# Shaping a nanobody against a phage terminase

The target was the phage terminase large subunit from Deinococcus.

Target sequence, possibly a single domain: MQFVDAAPRAARRIRYWDRAATEVTKDSPDPDWTVGVLMAIADDGLIYIEDVVRFRGGPLTVEQMILATAEMDHQTYGLNVTIGIEQDPGSAGKSDAANYVRLLSRFNVRVFPVSKAKVVRFGPFSAQAEGKNVRIKRADWNEAYLRTLEKFPTPGVHDDDVDATSGAYNALKDTPQPKPRAAAAQLGPGSLD

Starting nanobody, numbered sequentially along the chain: QVQLQESGGGLVQAGGSLRLSCAASGNNFKDNVMGWYRQAPGKEREFVAAIASDGYARYADSVKGRFTISRDNAKNTVYLQMNSLKPEDTAVYYCASDLTKYWGQGTQVTVSS

This is the structural model for those sequences.
């Protein structure tokens, strides 16, 4: 993995969330992490991991931190960052995702159904990393993040960072790149002007 | 119902420091994400910092390395230590709980050159 100081500002960006809304308690001392990966794909196809948010808490904490992160990302990129919300299977997963769409309605939020096979989900990103197309922004989260990716798959080890990374990459590949808006030349309603 | 009271704003010369405090009243301070936002005249409110219940903190790029958010759950208080202040930091600073759901009245910070 090659480290960089910044990604290009002109890139497709997603903050992708793998949510875990379980508090640390005496009965659950090591629950899964909530992880939000900020990923960019530049025009040259290079992939940048720009930020990793990683914390634990109950449902209220998760909602509030996702919203705080959305405010921060919006301040930097405006609406040019997609907020990716995983939708788990079933009616509970649909209801949960719909709540986040409502909560984040002033931002560019998108819902992404989750695949059940974690190893299959990681394959596309792993291929890019093997091809040396991935760059990591220098930050305090780098060592913990990379250790988690290097250990996957390992029984008994948290893979939340892997899930969020896989989701971010797959979501960016599925999200169409917005075309530049030219004045009268290419605009939708007036495109034939 | 949450009530938030900021204090610690004022006039300071560039390069100086201020410490803002926000006292919260209401239920479940320990469970809430607390934040600081600011709004300069003629500009939109912008995010400054947030701190989760477990102490995990996030900062806007413009203040990272200069500002520190902290919380004292025993006192239901969140703080913003602002160092190396610049004229660009001049704004009304708002404490927020449940993020943008509950707001304090704001405290004016003015940084003169």
């Amino acid at each position: 993995m090659q480290f960089v100081d910044a990604a290009p500002r002109a890139a497709r960006r997603i903050r992708y969330w793998d949510r875990a809304a379980t508090e640390v308690t005496k009965d659950s001392p090591d629950p899964d992490w909530t992880v939000g990966v900020l990923m960019a794909i530049a025009d040259d196809g290079l992939i940048y991991i720009e930020d990793v948010v990683r914390f634990r808490g109950g449902p209220l904490t998760v909602e509030q931190m996702i919203l705080a992160t959305a405010e921060m990302d919006h301040q930097t990129y405006g609406l040019n960052v997609t907020i990716g919300i995983e939708q788990d299977p079933g009616s509970a997963g649909k209801s949960d995702a719909a709540n986040y769409v409502r909560l984040l309605s002033r931002f560019n939020v998108r819902v992404f159904p989750v695949s059940k096979a974690k190893v299959v989900r990681f394959g596309p990103f792993s291929a890019q990393a093997e091809g040396k197309n991935v760059r990591i922004k220098r930050a305090d989260w780098n060592e913990a993040y990379l250790r988690t990716l290097e250990k996957f798959p390992t029984p008994g080890v948290h893979d939340d960072d892997v899930d969020a990374t896989s989701g971010a990459y797959n979501a960016l590949k599925d999200t169409p790149q917005p075309k530049p808006r030219a004045a009268a030349a290419q605009l939708g309603p007036g495109s034939l002007d | 119902q949450v009530q938030l009271q900021e204090s610690g704003g004022g006039l300071v010369q560039a390069g100086g420091s201020l410490r803002l405090s926000c006292a919260a009243s209401g239920n479940n301070f320990k469970d809430n994400v607390m934040g600081w936002y600011r709004q300069a005249p003629g500009k939109e409110r912008e995010f400054v910092a947030a701190i989760a219940s477990d102490g995990y903190a996030r900062y806007a790029d413009s203040v990272k390395g200069r500002f520190t958010i902290s919380r004292d759950n025993a006192k239901n208080t969140v703080y913003l230590q602002m160092n190396s202040l610049k004229p660009e930091d001049t704004a009304v600073y708002y404490c927020a709980s449940d993020l943008t759901k509950y707001w304090g009245q704001g405290t004016q910070v003015t940084v003169s050159s």

Every structure and change in binding described here was computed by a model that scores predicted interfaces, not measured.

## CDR2 and the target's strand

The first step replaced Y with F at position 56 in the nanobody's CDR2, where the tyrosine lay against V53 and F55 of a target strand. Predicted affinity increased greatly, and this design became the current lead. The phenylalanine kept those contacts and added the target's R54 and M65, while the binder's D31 lost both a backbone hydrogen bond to target T61 and an unfavorable approach to target E23. Broader packing probably helped.

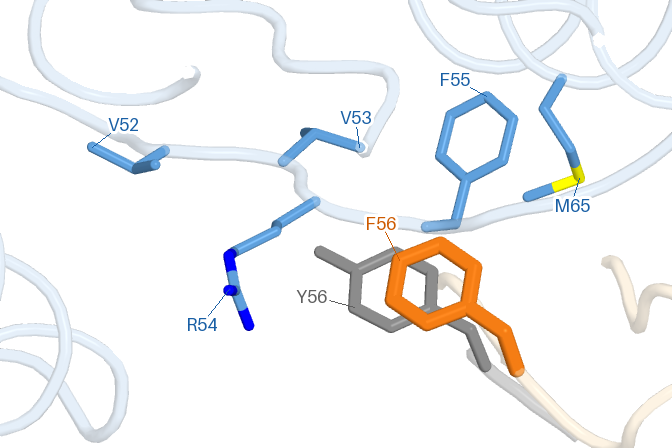
Y to F at position 56, with the old side chain gray, the new one orange, and target residues V53, R54, F55 and M65 blue. Only one of the repeated predictions is pictured each time, with dashes for its possible hydrogen bonds; the discussion ignores those that don't recur across predictions.

Next came A to I at position 52, a CDR2 alanine resting on the target's M65. Predicted binding hardly changed, so the lead stood. Isoleucine also reached the target's F55 and T61, and the contacts do not explain why that earned nothing.

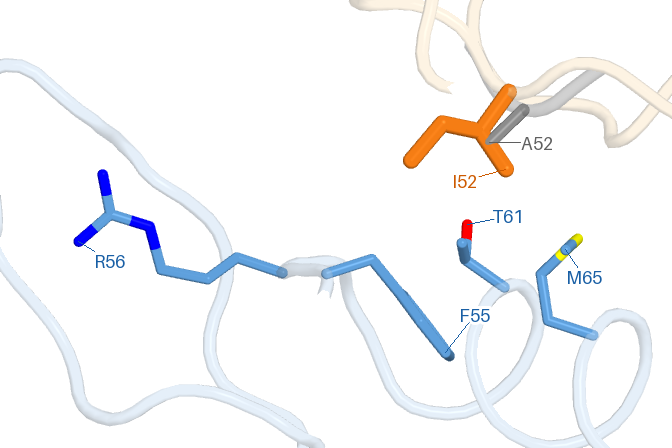
A to I at position 52, beside target F55, T61 and M65.

Three replacements then came together: F to Y at position 56, Y to D at position 59 and L to H at position 99. The binder's F56 lay on the strand, Y59 grazed target M72, and L99 in CDR3 sat against target helix residues Q64, L67 and A68. The combination was superior by the score, and all three were carried forward. Y56 now hydrogen-bonded to the backbone of target R54, H99 extended to target E71, and D59 still only grazed M72. This step alone could not divide the credit.

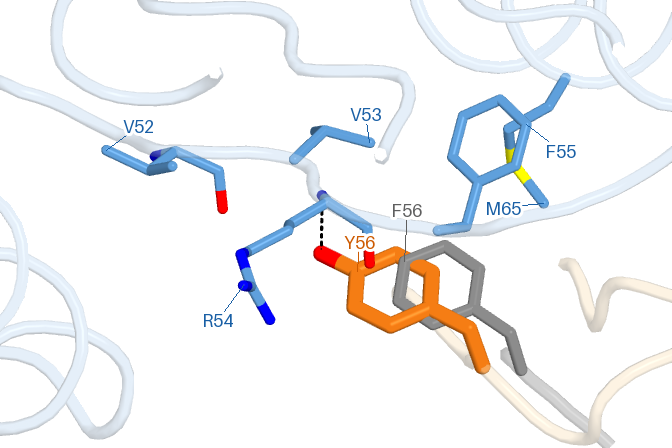
F to Y at position 56, along target V53, R54 and F55.

D to L at position 54 removed a CDR2 aspartate that hydrogen-bonded to the backbone of target R56. Predicted binding was much weaker, and the aspartate stayed. The variant could not be placed reliably on the target, perhaps because a leucine side chain cannot make that bond.

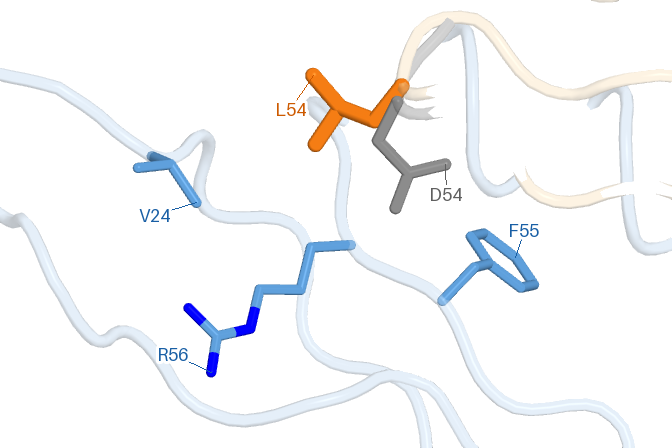
D to L at position 54, overlaid on the lead's pose near target V24, F55 and R56.

The next replacement, A to K at position 52, revisited the alanine on target M65. It proved far inferior by the score and was dropped. No trustworthy complex emerged, but a long, charged side chain plausibly fits poorly beside the target's nonpolar M65 and F55.

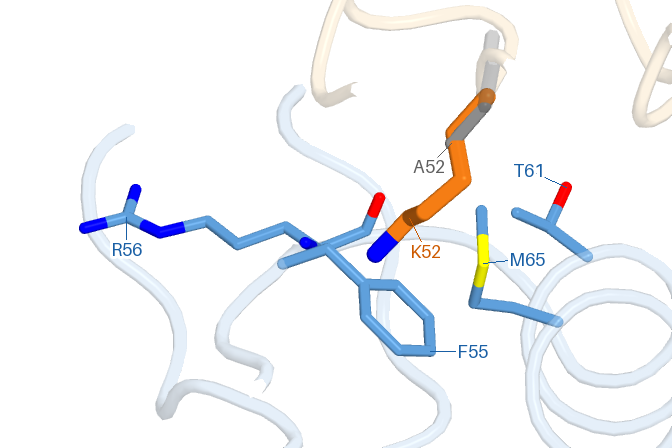
A to K at position 52, overlaid on the lead's pose near target F55, R56 and M65.

Y to R at position 56 exchanged the ring that covered target V53, R54 and F55 and bonded to the strand's backbone. Predicted affinity decreased sharply, so tyrosine remained. The binding geometry was uncertain; arginine may have sacrificed ring packing while bringing positive charge near the target's R54.

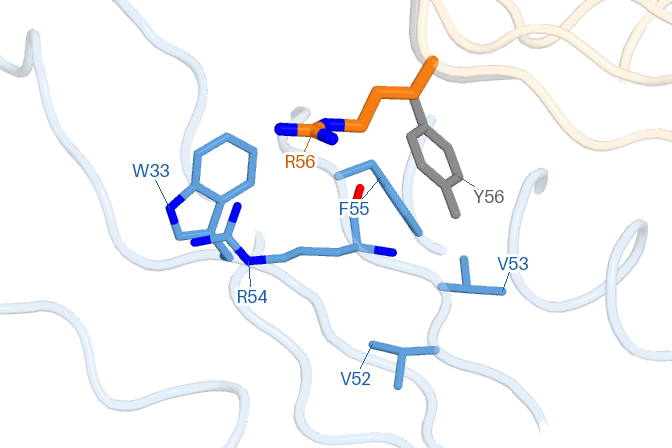
Y to R at position 56, overlaid on the lead's pose along target V53, R54 and F55.

## The loops around the target's helix

H to L at position 99 restored the starting residue where histidine touched target Q64, L67, A68 and E71. Predicted affinity held steady, and the lead kept histidine. Leucine retained all those contacts except E71. This variant differed from the starting nanobody only by D59, which points to that replacement as a real contributor, although its glancing contact does not explain why.

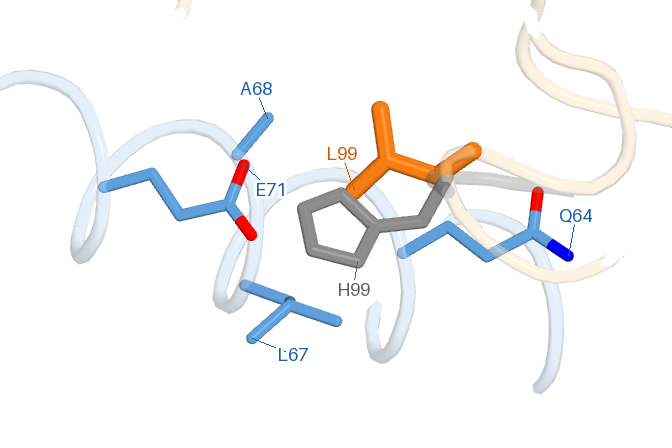
H to L at position 99, facing target Q64, L67, A68 and E71.

Next door, D to I at position 98 changed an aspartate that only brushed target Q64. The two designs were comparable by the score, leaving the lead in place. Isoleucine settled against target Q64 and L67, but the binder's H99 lost contact with target A68, so gains and losses may have cancelled.

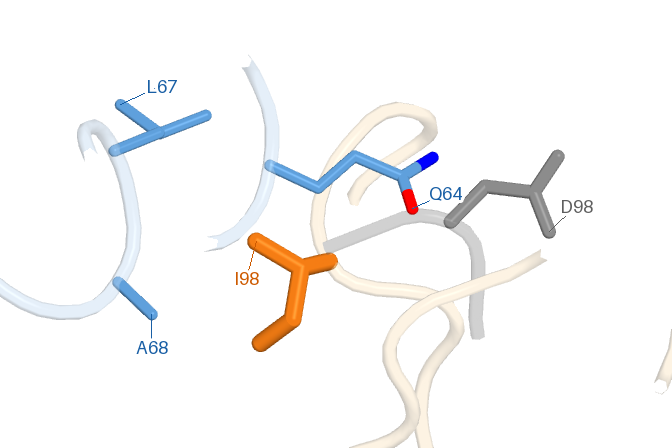
D to I at position 98, near target Q64, L67 and A68.

Another step combined N to D at position 32, A to H at position 50 and Y to F at position 56. In the lead, N32 hydrogen-bonded to target Q64, A50 lightly touched target A68, and Y56 held the strand. Predicted binding became far weaker, and none was kept. With no dependable structure, the cause is open: new charge at 32 and crowding at 50 are both plausible, given that phenylalanine had been accommodated earlier.

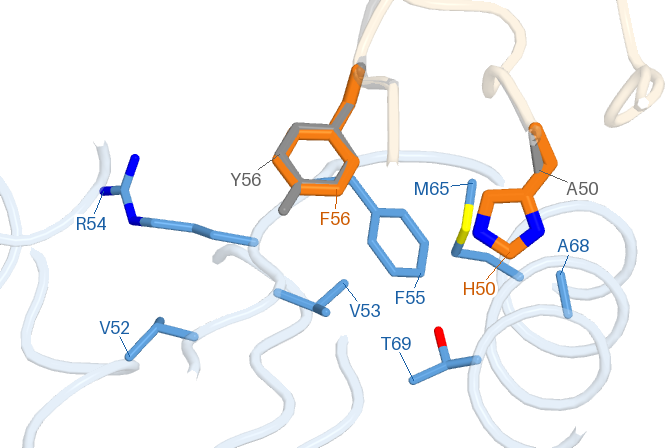
Y to F at position 56 and A to H at position 50, overlaid on the lead's pose near target F55, M65 and A68.

D to W at position 98 put a large ring where aspartate skimmed target Q64. Predicted affinity decreased, and the replacement was discarded. Tryptophan contacted target Q64, L67 and A68 and hydrogen-bonded to E71, but the nanobody shifted and its H99 left L67 and A68. The ring seems to have gained contacts by displacing its neighbor.

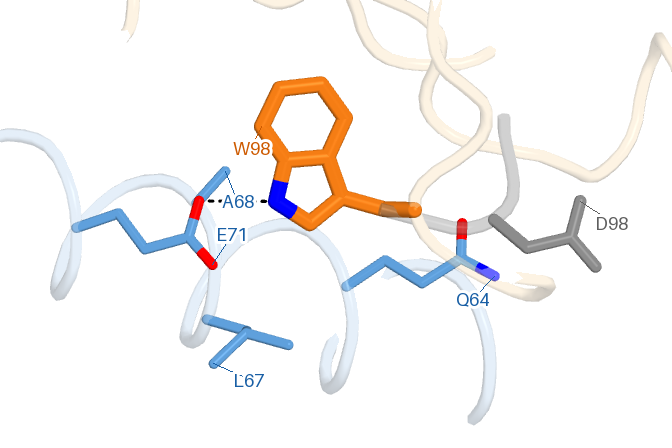
D to W at position 98, beside target Q64, L67, A68 and E71.

In CDR1, V to Y at position 33 enlarged a residue nestled against target T61, Q64 and M65, with a backbone hydrogen bond to Q64. By the score this was far inferior, so valine stayed. The model found no convincing arrangement, possibly because tyrosine was too bulky so close to the helix.

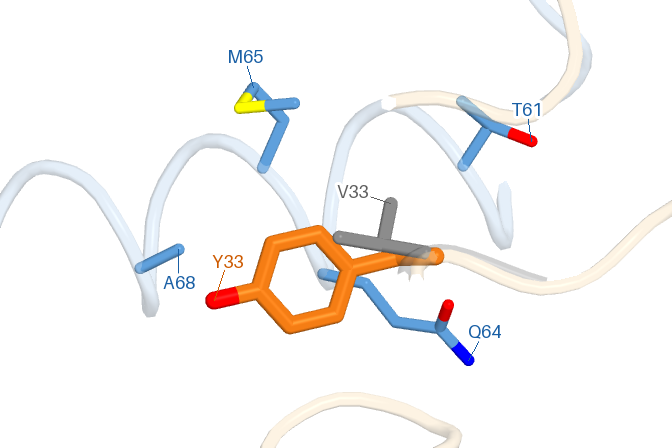
V to Y at position 33, overlaid on the lead's pose near target T61, Q64 and M65.

## Where strand and helix meet

A to I at position 52 was then tried on the current lead, whose alanine still rested on target M65. This time predicted binding was much stronger, and the variant became the lead. As before, isoleucine bridged the target's F55, T61 and M65, plausibly filling space between strand and helix. The binder's Y37 also gained a hydrogen bond to target E71, while its N32 lost one to Q64. The earlier attempt had different residues at 56, 59 and 99, so the benefit apparently depended on that background.

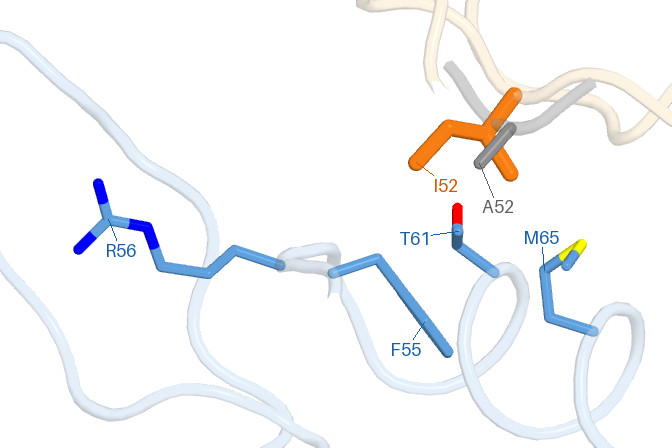
A to I at position 52, among target F55, R56, T61 and M65.

Y to S at position 56 shrank a residue that now covered target M65 as well as the strand. Predicted affinity decreased steeply, and the lead was unchanged. Serine made only faint contact with target F55 and M65 and lacked the bond to R54, suggesting that a hydroxyl is of little use here without the ring's reach and surface.

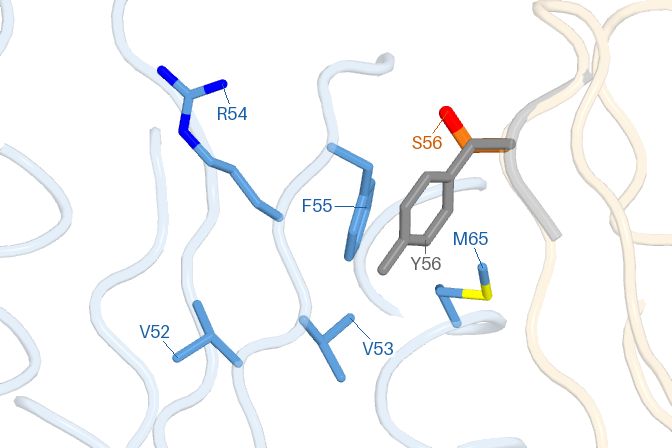
Y to S at position 56, near target V53, R54, F55 and M65.

## CDR3 and CDR2 along the helix

H to V at position 99 replaced a histidine that lay on target Q64, L67, A68 and E71 and now hydrogen-bonded to E71. Predicted binding was about the same, and histidine was retained. Valine touched Q64, L67 and A68 but not E71, implying that this bond was dispensable.

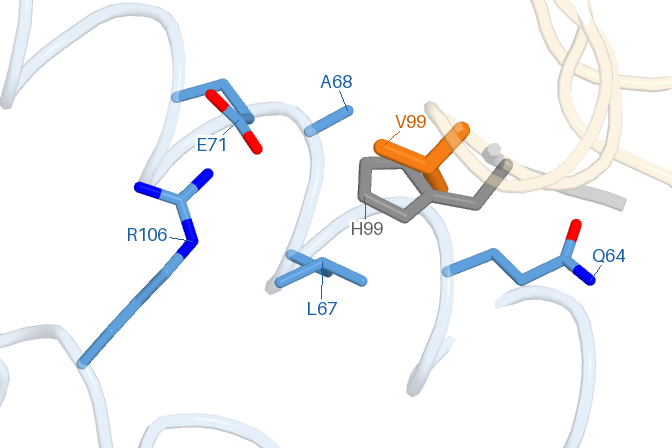
H to V at position 99, facing target Q64, L67, A68 and E71.

H to Y at position 99 gave the same helix contact a larger ring. The result was level by the score and did not displace the lead. Tyrosine hydrogen-bonded to target E71 and R106, but the binder's Y37 lost its own bond to E71, perhaps an even trade.

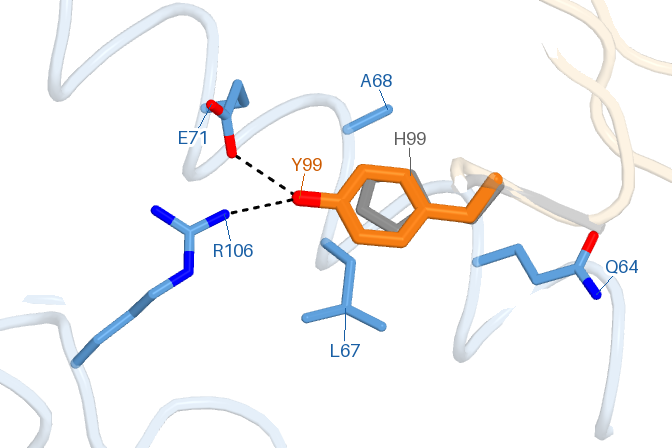
H to Y at position 99, near target L67, E71 and R106.

H to F at position 99 offered that stretch of helix a nonpolar ring instead. Again predicted affinity barely moved, and the lead stood. Phenylalanine covered the same target residues as histidine without the hydrogen bond, so the packing shared by these variants appears sufficient.

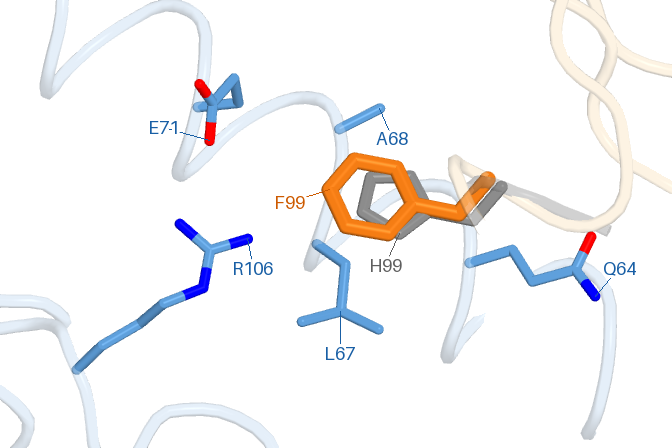
H to F at position 99, beside target Q64, L67, A68 and E71.

D to N at position 98 neutralized the aspartate at the edge of target Q64. Predicted binding stayed much the same, so it was not adopted. Asparagine leaned on Q64 and hydrogen-bonded to it, a bond that may merely replace one with water.

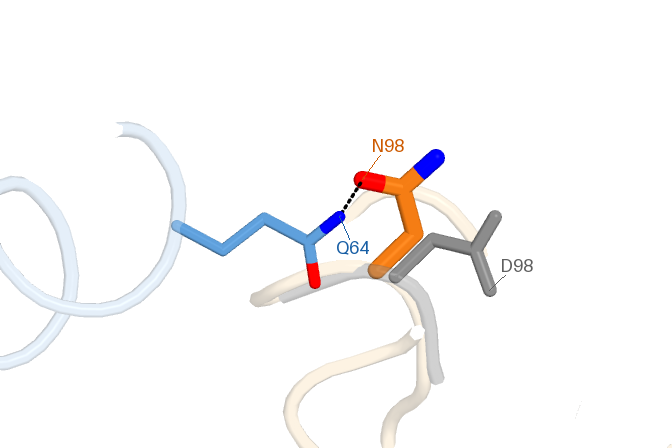
D to N at position 98, next to target Q64.

Back in CDR2, I to L at position 52 reshaped the side chain touching target F55, T61 and M65. The score showed no real difference, and isoleucine stayed. Leucine reached the same residues, suggesting that nonpolar bulk mattered more than exact branching.

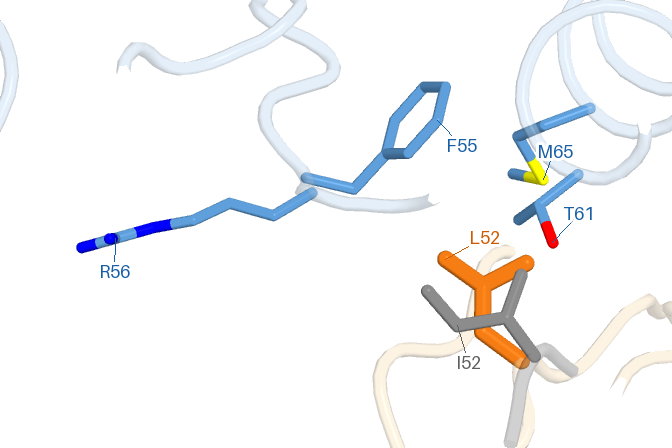
I to L at position 52, among target F55, T61 and M65.

## The interface as a whole

The best design carried A to I at position 52, Y to D at position 59 and L to H at position 99. Its interface was confidently modelled, and its predicted binding was far stronger than that of the starting nanobody.

Final sequence: QVQLQESGGGLVQAGGSLRLSCAASGNNFKDNVMGWYRQAPGKEREFVAAIISDGYARDADSVKGRFTISRDNAKNTVYLQMNSLKPEDTAVYYCASDHTKYWGQGTQVTVSS

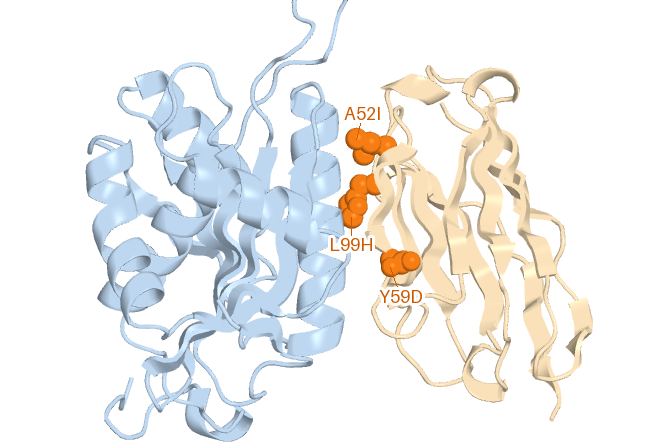
The final complex, with the target pale blue, the binder pale orange, and side chains that differ from the start as orange spheres.

The predictions favor a binder that covers the junction of the target's strand and helix. That means isoleucine or leucine at 52, at least in the final background, and an aromatic ring at 56 over target V53 to F55. They also favor aspartate over tyrosine at 59, for unclear reasons. Position 99 accepts varied side chains against the helix, while extra contacts at 98 brought no predicted gain.

Compact V33 sits on the helix, supported by three binder residues that were never varied: Y37 on target E71, F47 on target M72, and R58 in a salt bridge with target D51. The predictions favor keeping the binder's D54 and avoiding lysine at 52, arginine or serine at 56, bulky rings at 33 or 98, and the combination of D32, H50 and F56.